# Shaping an antibody against a Bacillales post-transcriptional regulator

A tryptophan projects from a helix of this Bacillales post-transcriptional regulator, at a site that also takes in several glutamates and a short loop. The binder is an antibody Fv.

Target sequence: METDDRPMTEEEWVATIEYLCNSKAEEFHLFGYEHVSGEEIWLCVSEKYGKTGQPAKHQVVNDILSLKVTKFMNFMTLSAFKGTHF

Starting design: VH: EVQLVESGGGLVQPGRSLRLSCTASGFTFSNFWMSWVRQAPGKGLEWVAEIQSKANNYHTEYAESVKGRFTISRDDSKSIVYLQMNSLRTEDTALYYCTRVGFLPPRKPYQQDYAMDVWGKGTTVTVSS VL: DIQMTQSPSSVSASVGDRVTITCRASQSIRSYLNWYQQKPGKAPKLLIYAADSLESGVPSRFSGSGSGTDFTLTISSLQPEDFASYFCQQILSSPRTFGGGTKVEME

Structure prediction before any mutation:
């Protein structure tokens, strides 16, 4: 993420999260997981924030970029077992 | 179990000071924003102040009605949030709640959803001649 | 500061009634709107966050709707335990302003 001198608006920050999550989903598509959506990526990444507290912006970026497909697939499996929809 | 316990309320004269404490347990306190909300007798809820986590450089915000008189602070090693109330006025008379500001499961695309998901029982401050 | 106007200030209703409470923001808060319930002598309790999302353990007779400036809390079939005060809150920006509250009381 390229920074400038002013604080990001909420709209800009949401757009940044969306861009990063969609990029991660495309990465997973290259690994053969073609039905992954950016929204599912966001749900996976953000799940821990309810336990770990409110993240700094740089932490959110790092969590999205570092997400591994095995962690994501485990999340999807556990969510389907609990009846959570994506 | 997640708990917030307020203390330090009492009866004070206008112009005096009082410090409220809120002891947290059952969660990783240092990761959460904390807030004070007050309720005057028979009235609605009024947001007073918030203090953000270490990750947010302990940023603070205040309602205009208390700015310059009240100071929110926290001690992460003790899991306590404080409200130092100086130059108290009769209109500061209220039940003061400590709250945790939690990050809730996102239901909107890419939105960060926050709410006051844990409340203490409150401590009463009465400012009277 | 974002002003939150809540109406009505009170409503008299019977068990089984549908109750509707509205909240209006002075400027768009998108969906950054929470609803709280407060029973007499108790601390507030989170009911709904993000305008329409139920907190865990909240009965499905509670629902929220709206975005932008106009929001609604609905109780589809009032139960005895629902006689309480209800507050909206915007959390888009500081100060995190509450509405004035709505007291739901037995007719």
């Amino acid at each position: 993420m390229e920074t400038d001198d002013r604080p990001m608006t909420e709209e800009e920050w949401v757009a940044t999260i969306e861009y990063l999550c969609n990029s991660k989903a495309e990465e997973f598509h290259l690994f053969g997981y073609e039905h992954v959506s950016g929204e599912e990526i966001w749900l996976c990444v953000s799940e821990k924030y309810g336990k770990t507290g409110q993240p700094a912006k740089h932490q959110v970026v790092n969590d999205i970029l570092s997400l591994k497909v095995t962690k994501f697939m485990n999340f999807m499996t556990l969510s389907a077992f609990k009846g959570t929809h994506f | 179990e997640v708990q917030l316990v307020e203390s330090g309320g009492g009866l004070v004269q206008p112009g005096r000071s009082l410090r409220l404490s809120c002891t947290a347990s059952g969660f990783t306190f240092s990761n959460f924003w904390m807030s004070w909300v007050r309720q005057a007798p028979g009235k609605g809820l009024e947001w007073v102040a918030e203090i953000q986590s270490k990750a947010n450089n302990y940023h603070t915000e205040y309602a205009e009605s208390v700015k310059g008189r009240f100071t929110i602070s926290r001690d992460d090693s003790k899991s306590i949030v404080y409200l130092q109330m100086n130059s108290l006025r009769t209109e500061d008379t209220a039940l003061y709640y400590c709250t945790r500001v939690g990050f809730l499961p996102p239901r909107k695309p890419y939105q960060q959803d926050y709410a006051m998901d844990v409340w203490g029982k409150g401590t009463t401050v009465t400012v009277s001649s | 500061d974002i002003q939150m106007t809540q109406s009505p200030s009170s409503v008299s209703a019977s068990v089984g009634d549908r109750v509707t409470i509205t909240c209006r923001a002075s400027q768009s808060i998108r969906s950054y709107l929470n609803w709280y319930q407060q029973k007499p002598g108790k601390a507030p309790k989170l009911l709904i966050y993000a305008a329409d999302s139920l907190e865990s353990g909240v009965p499905s007779r509670f629902s929220g709707s709206g975005s932008g400036t106009d929001f609604t809390l609905t109780i589809s079939s009032l139960q005895p335990e629902d006689f309480a005060s209800y507050f909206c809150q915007q959390i888009l920006s500081s100060p995190r302003t509450f509405g004035g509250g709505t007291k739901v009381e037995m007719e």

Every structure and outcome here is computed from a predicted interface, and none is measured. The prefixes H: and L: mark the binder's heavy and light chains, and unprefixed residues belong to the target. Numbering runs sequentially along each chain.

At the start, H:Y110 in CDR-H3 nestles among I17, E18, C21, G38, E39 and the tryptophan, W42, and hydrogen-bonds to the E39 backbone. CDR-H1 meets T52, G53 and Q54, while CDR-L1 reaches E10 and E11. Each round modifies the baseline, the best design so far.

## Round 1: H:F103L

H:F103L leaves the ranking about level. At this CDR-H3 position leucine rests against Y49 as phenylalanine does, suggesting that the contact needs no aromatic ring. The starting design remains the baseline.

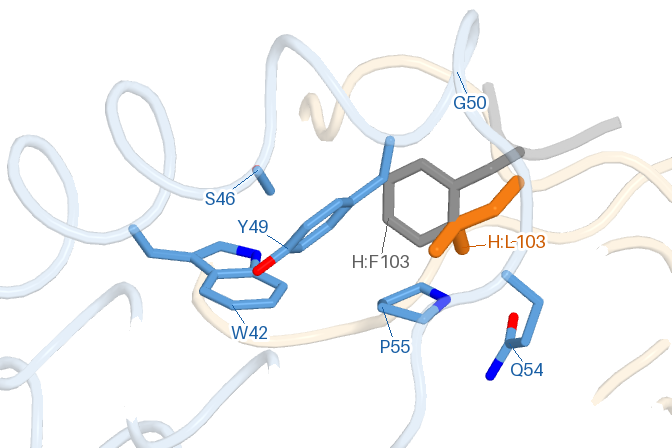
H:F103L near Y49 and Q54, with the old side chain gray, the new one orange and target residues blue. Only one of the repeated predictions is pictured each time, with dashes for its possible hydrogen bonds; some don't hold up in repeat predictions, and the text doesn't count them.

## Round 2: H:F32L/H:Y110M/L:Y32K

H:F32L/H:Y110M/L:Y32K ranks far lower and is dropped. Three aromatic rings go at once: H:F32 against G53, H:Y110 between the helices, and L:Y32, which hydrogen-bonds to E10. The variant cannot be placed reliably on the target, so its contacts are unknown.

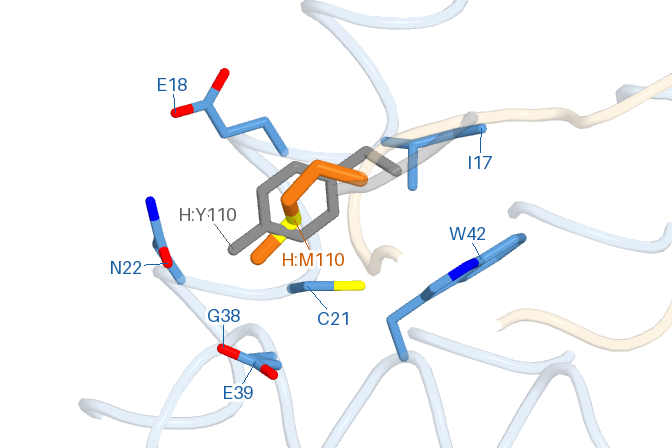
H:Y110M among I17, C21, E39 and W42.

## Round 3: H:N31V/H:N56T/H:F103I

H:N31V/H:N56T/H:F103I is computed to be strongly favorable and becomes the baseline. In CDR-H1, valine gives up hydrogen bonds to the T52 and Q54 backbones and lies against T52 and G53. In CDR-H2, threonine settles onto A56, which asparagine only grazes. H:I103 keeps Y49 and adds Q54.

Elsewhere, H:Q111 gains a backbone hydrogen bond to W42, and H:Q112 loses its bond to W13. Compact, branched side chains may fit the target's loop better, but their separate contributions are unknown.

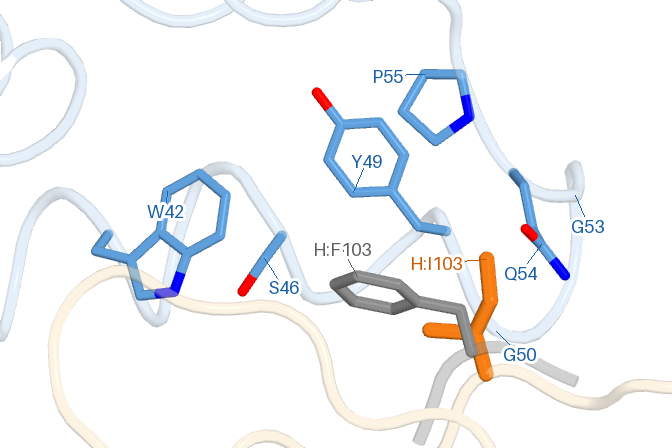
H:F103I beside Y49, G53 and Q54.

## Round 4: H:F32L

H:F32L makes little difference and is not kept. In this baseline the CDR-H1 phenylalanine merely brushes G50, so there is probably little to lose. Leucine finds no lasting partner, while H:I103 picks up contact with G50.

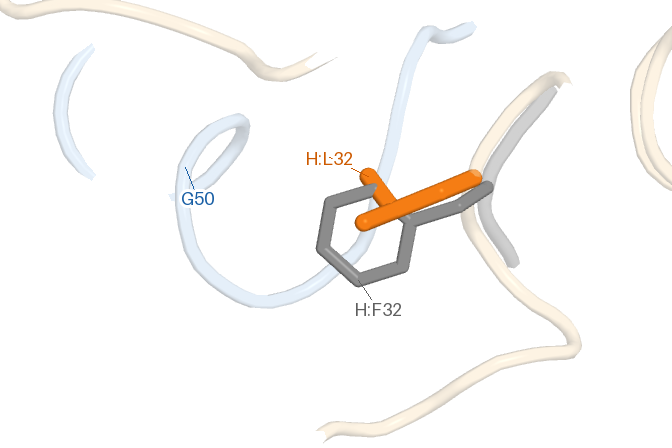
H:F32L near G50.

## Round 5: H:P109E/H:Y110D/H:Y114L

With H:P109E/H:Y110D/H:Y114L the design ranks far lower, and the baseline stands. The original CDR-H3 residues touch E39, the groove between the helices and Q54, respectively. Two new carboxylates near E18 and E39 could be repelled, though there is no dependable pose to show it.

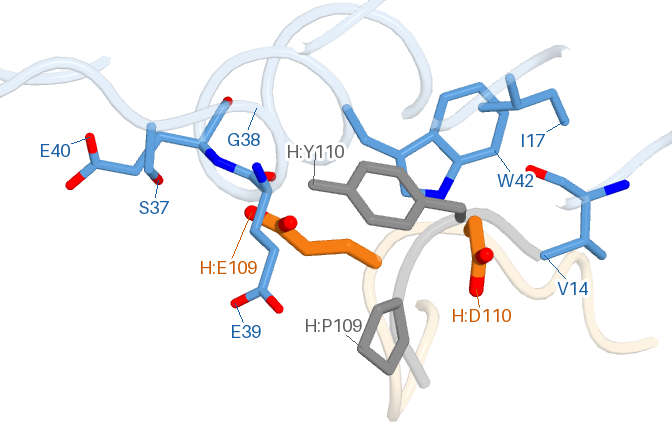
H:P109E/H:Y110D overlaid on the baseline pose near I17, E39 and W42.

## Round 6: H:Y110N

H:Y110N is computed to be strongly unfavorable and is discarded. This substitution alone leaves the model without a trustworthy complex. Asparagine can form hydrogen bonds, but it probably lacks the reach and broad surface with which tyrosine spans I17, C21 and W42 while bonding to the E39 backbone.

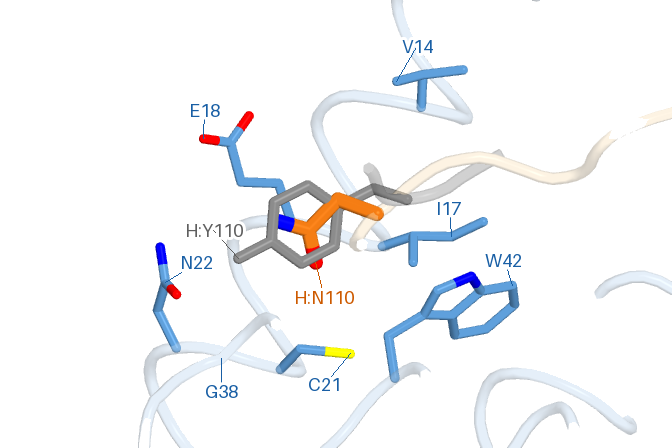
H:Y110N among I17, E18, C21 and W42.

## Round 7: H:P109A/H:Y110S/H:Y114P

H:P109A/H:Y110S/H:Y114P ranks far below the baseline and is set aside. Its placement is uncertain. Serine plausibly leaves the groove empty, the tyrosine against Q54 is gone, and removing one proline while adding another may reshape CDR-H3.

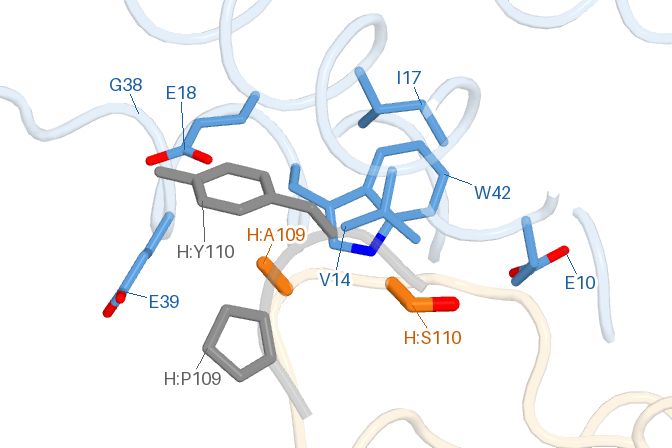
H:P109A/H:Y110S overlaid on the baseline pose near E18, E39 and W42.

## Round 8: H:T56N/H:I103W/H:P106T

The computation strongly disfavors H:T56N/H:I103W/H:P106T, so the baseline holds. The substitutions affect contacts with A56, with Y49 and Q54, and a glancing one with the W42 helix. Tryptophan may be too bulky for the isoleucine's place, but without a reliable structure that is a guess.

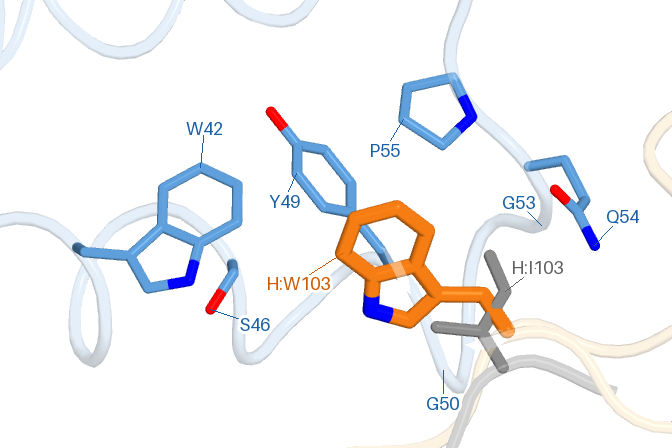
H:I103W beside Y49, G53 and Q54.

## Round 9: H:W33T/H:A55I/H:P109K

H:W33T/H:A55I/H:P109K ranks lower and is not adopted. Lysine adds a salt bridge to E39, and isoleucine in CDR-H2 presses on P55 and A56, where alanine hardly reaches the loop. However, threonine gives up most of the tryptophan's contact with Q54, and H:T56 loses A56. Attractive new contacts need not add up to a better interface.

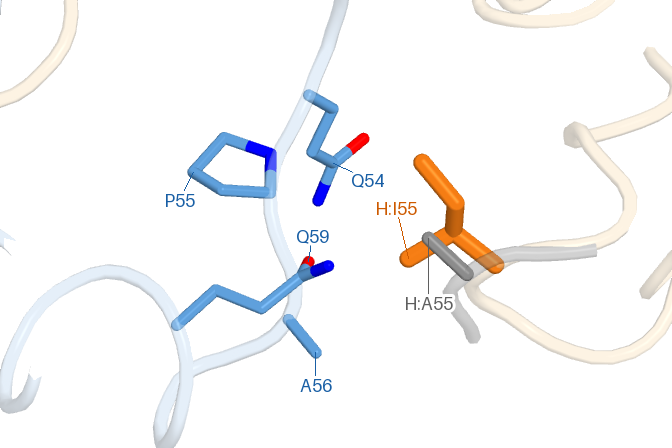
H:A55I near Q54, P55, A56 and Q59.

## Round 10: H:V101Y/H:Y110D/L:L92D

H:V101Y/H:Y110D/L:L92D is computed to be highly unfavorable and is dropped. In the baseline, H:V101 makes a backbone hydrogen bond to Q54, and L:L92 in CDR-L3 leans on E10. No credible pose emerges, but both aspartates would face glutamates, and the groove would again lose its ring.

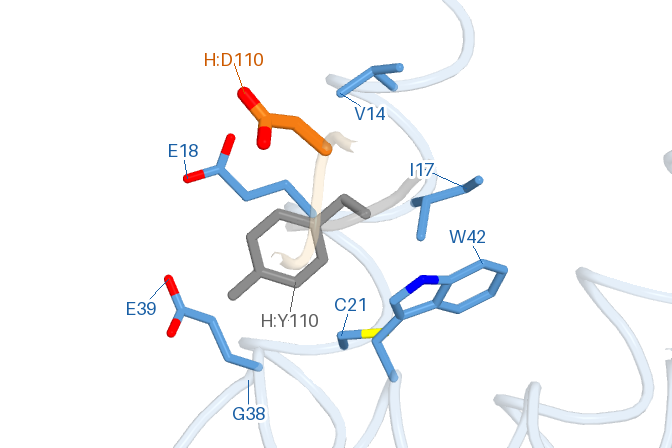
H:Y110D overlaid on the baseline pose near E18, E39 and W42.

## Round 11: H:T56K

H:T56K ranks far lower, so threonine stays. The contact with A56 disappears, and lysine makes no stable replacement. A long, charged side chain may suit this spot poorly, though the lost contact hardly explains so large a drop.

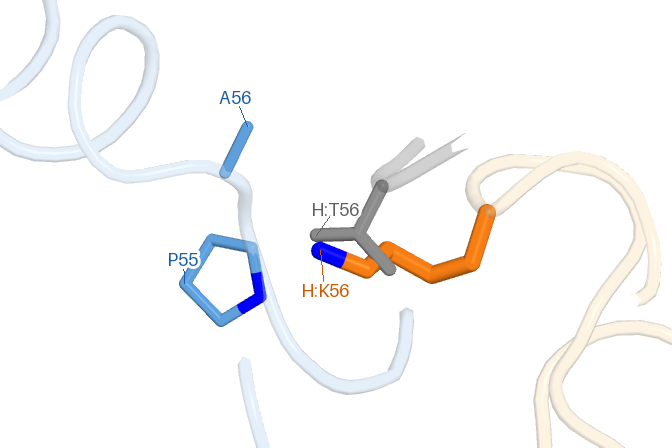
H:T56K near P55 and A56.

## Round 12: H:V31D/H:P106T/H:Q111K

The baseline also survives H:V31D/H:P106T/H:Q111K, which ranks far lower. Charges replace the valine against T52 and G53 and the glutamine whose backbone bonds to W42, while the lightly touching proline is exchanged. Burying charge may be costly, but the modelled complex is too uncertain to identify a cause.

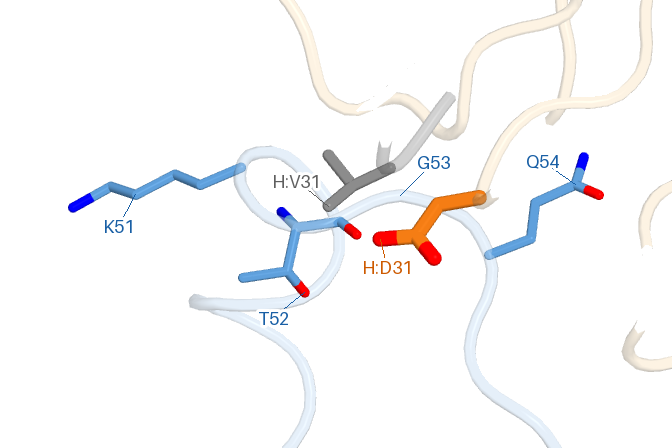
H:V31D beside K51, T52, G53 and Q54.

## Round 13: H:V101Y/H:Y110W/L:Y32I

H:V101Y/H:Y110W/L:Y32I comes out as strongly unfavorable and is discarded. H:W110 remains aromatic but may not fit the tyrosine's groove. H:Y101 adds bulk near Q54, and isoleucine lacks the hydroxyl available for bonding to E10. With no settled pose, any of these could be responsible.

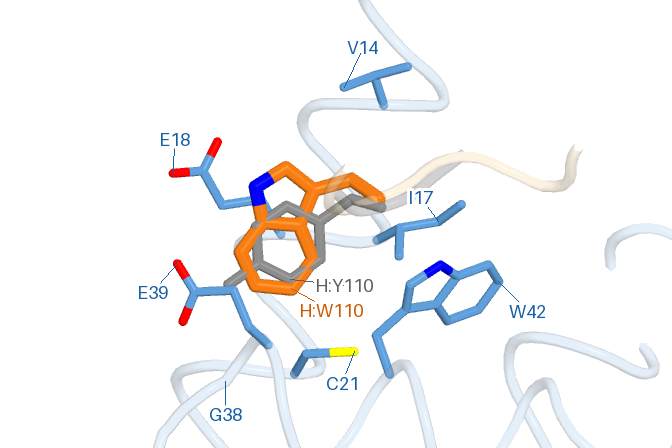
H:Y110W among I17, C21, E39 and W42.

## Round 14: H:Q112M

H:Q112M ranks higher and is carried forward. At this CDR-H3 position glutamine lies against W42 and P55; methionine keeps both and also reaches Y49. A flexible, nonpolar side chain likely suits these aromatic and proline rings better than an amide does.

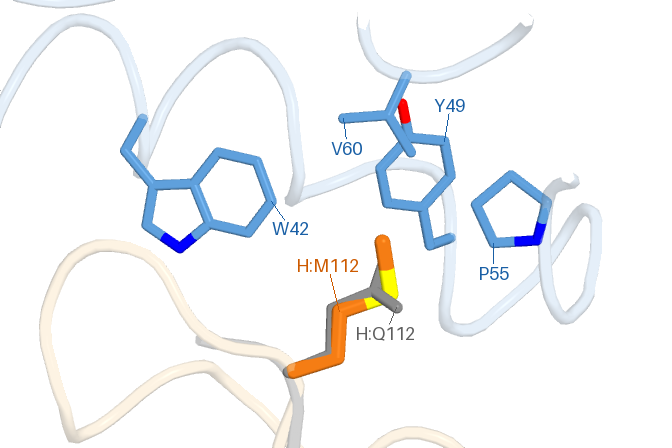
H:Q112M among W42, Y49, P55 and V60.

## Round 15: H:W33N/H:L104M/H:P106T

H:W33N/H:L104M/H:P106T is computed to be favorable, giving a new baseline. Asparagine replaces tryptophan's packing against Q54 with a hydrogen bond. Threonine keeps proline's contact with L43 and adds a hydrogen bond to S46. Neither H:L104 nor H:M104 holds a consistent contact. Meanwhile, H:T56 moves from A56 to Q54, and H:I103 gains G53.

Pairing polar side chains may explain the gain, although no substitution is tested alone. H:P106T also appears in rounds 8 and 12, a reminder that a group's outcome does not describe each member.

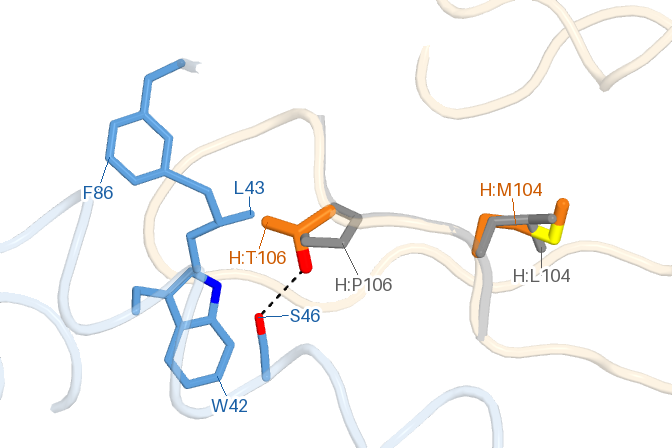
H:L104M/H:P106T with W42, L43 and S46.

## Round 16: H:F32A/H:M112W/L:Y32V

H:F32A/H:M112W/L:Y32V ranks far lower and is not kept. Tryptophan retains methionine's partners and adds Q54, but alanine loses a faint touch on G50, and valine loses the hydrogen bond and packing with E10.

The binder also shifts. H:P109 gains I17, E18 and W42, while H:N33 loses its bond to Q54, H:T56 leaves Q54, and H:I103 leaves Y49. The larger ring, the lost light-chain contact or both may drive this movement.

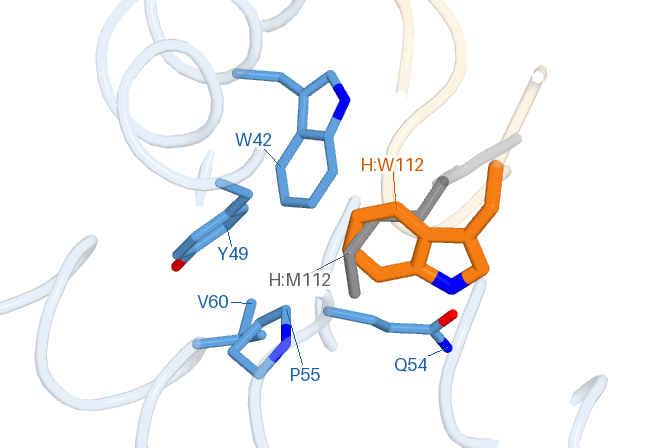
H:M112W among W42, Y49, Q54 and P55.

## What this target wants from a binder

The best design is the round 15 baseline, which ranks far above the start and carries H:N31V/H:W33N/H:N56T/H:F103I/H:L104M/H:P106T/H:Q112M.

Final design: VH: EVQLVESGGGLVQPGRSLRLSCTASGFTFSVFNMSWVRQAPGKGLEWVAEIQSKATNYHTEYAESVKGRFTISRDDSKSIVYLQMNSLRTEDTALYYCTRVGIMPTRKPYQMDYAMDVWGKGTTVTVSS VL: DIQMTQSPSSVSASVGDRVTITCRASQSIRSYLNWYQQKPGKAPKLLIYAADSLESGVPSRFSGSGSGTDFTLTISSLQPEDFASYFCQQILSSPRTFGGGTKVEME

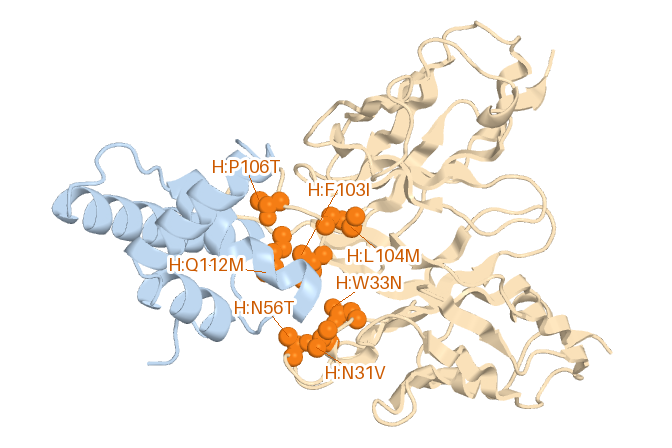
The final complex, with the target pale blue, the binder pale orange and side chains that differ from the start as orange spheres.

The predictions favor an interface built around W42, with tyrosine at H:110 in the groove between the helices and a flexible, nonpolar methionine at H:112 against W42, Y49 and P55. Every variant lacking that tyrosine ranks far lower, although only asparagine is tested alone.

Along the stretch from Y49 to A56, they favor compact, branched residues (H:V31, H:T56 and H:I103). Small polar side chains, H:N33 and H:T106, supply hydrogen bonds to Q54 and S46. Both preferences rest mainly on grouped substitutions. H:P109 on E39, the H:Q111 backbone at W42, H:Y114 on Q54, and L:Y32 and L:L92 on E10 complete the interface.

The predictions argue against replacing H:Y110 or putting lysine at H:56. More tentatively, they disfavor acidic residues facing the target's glutamates, tryptophan at H:103 or H:112, and giving up the hydrogen bond from L:Y32 to E10.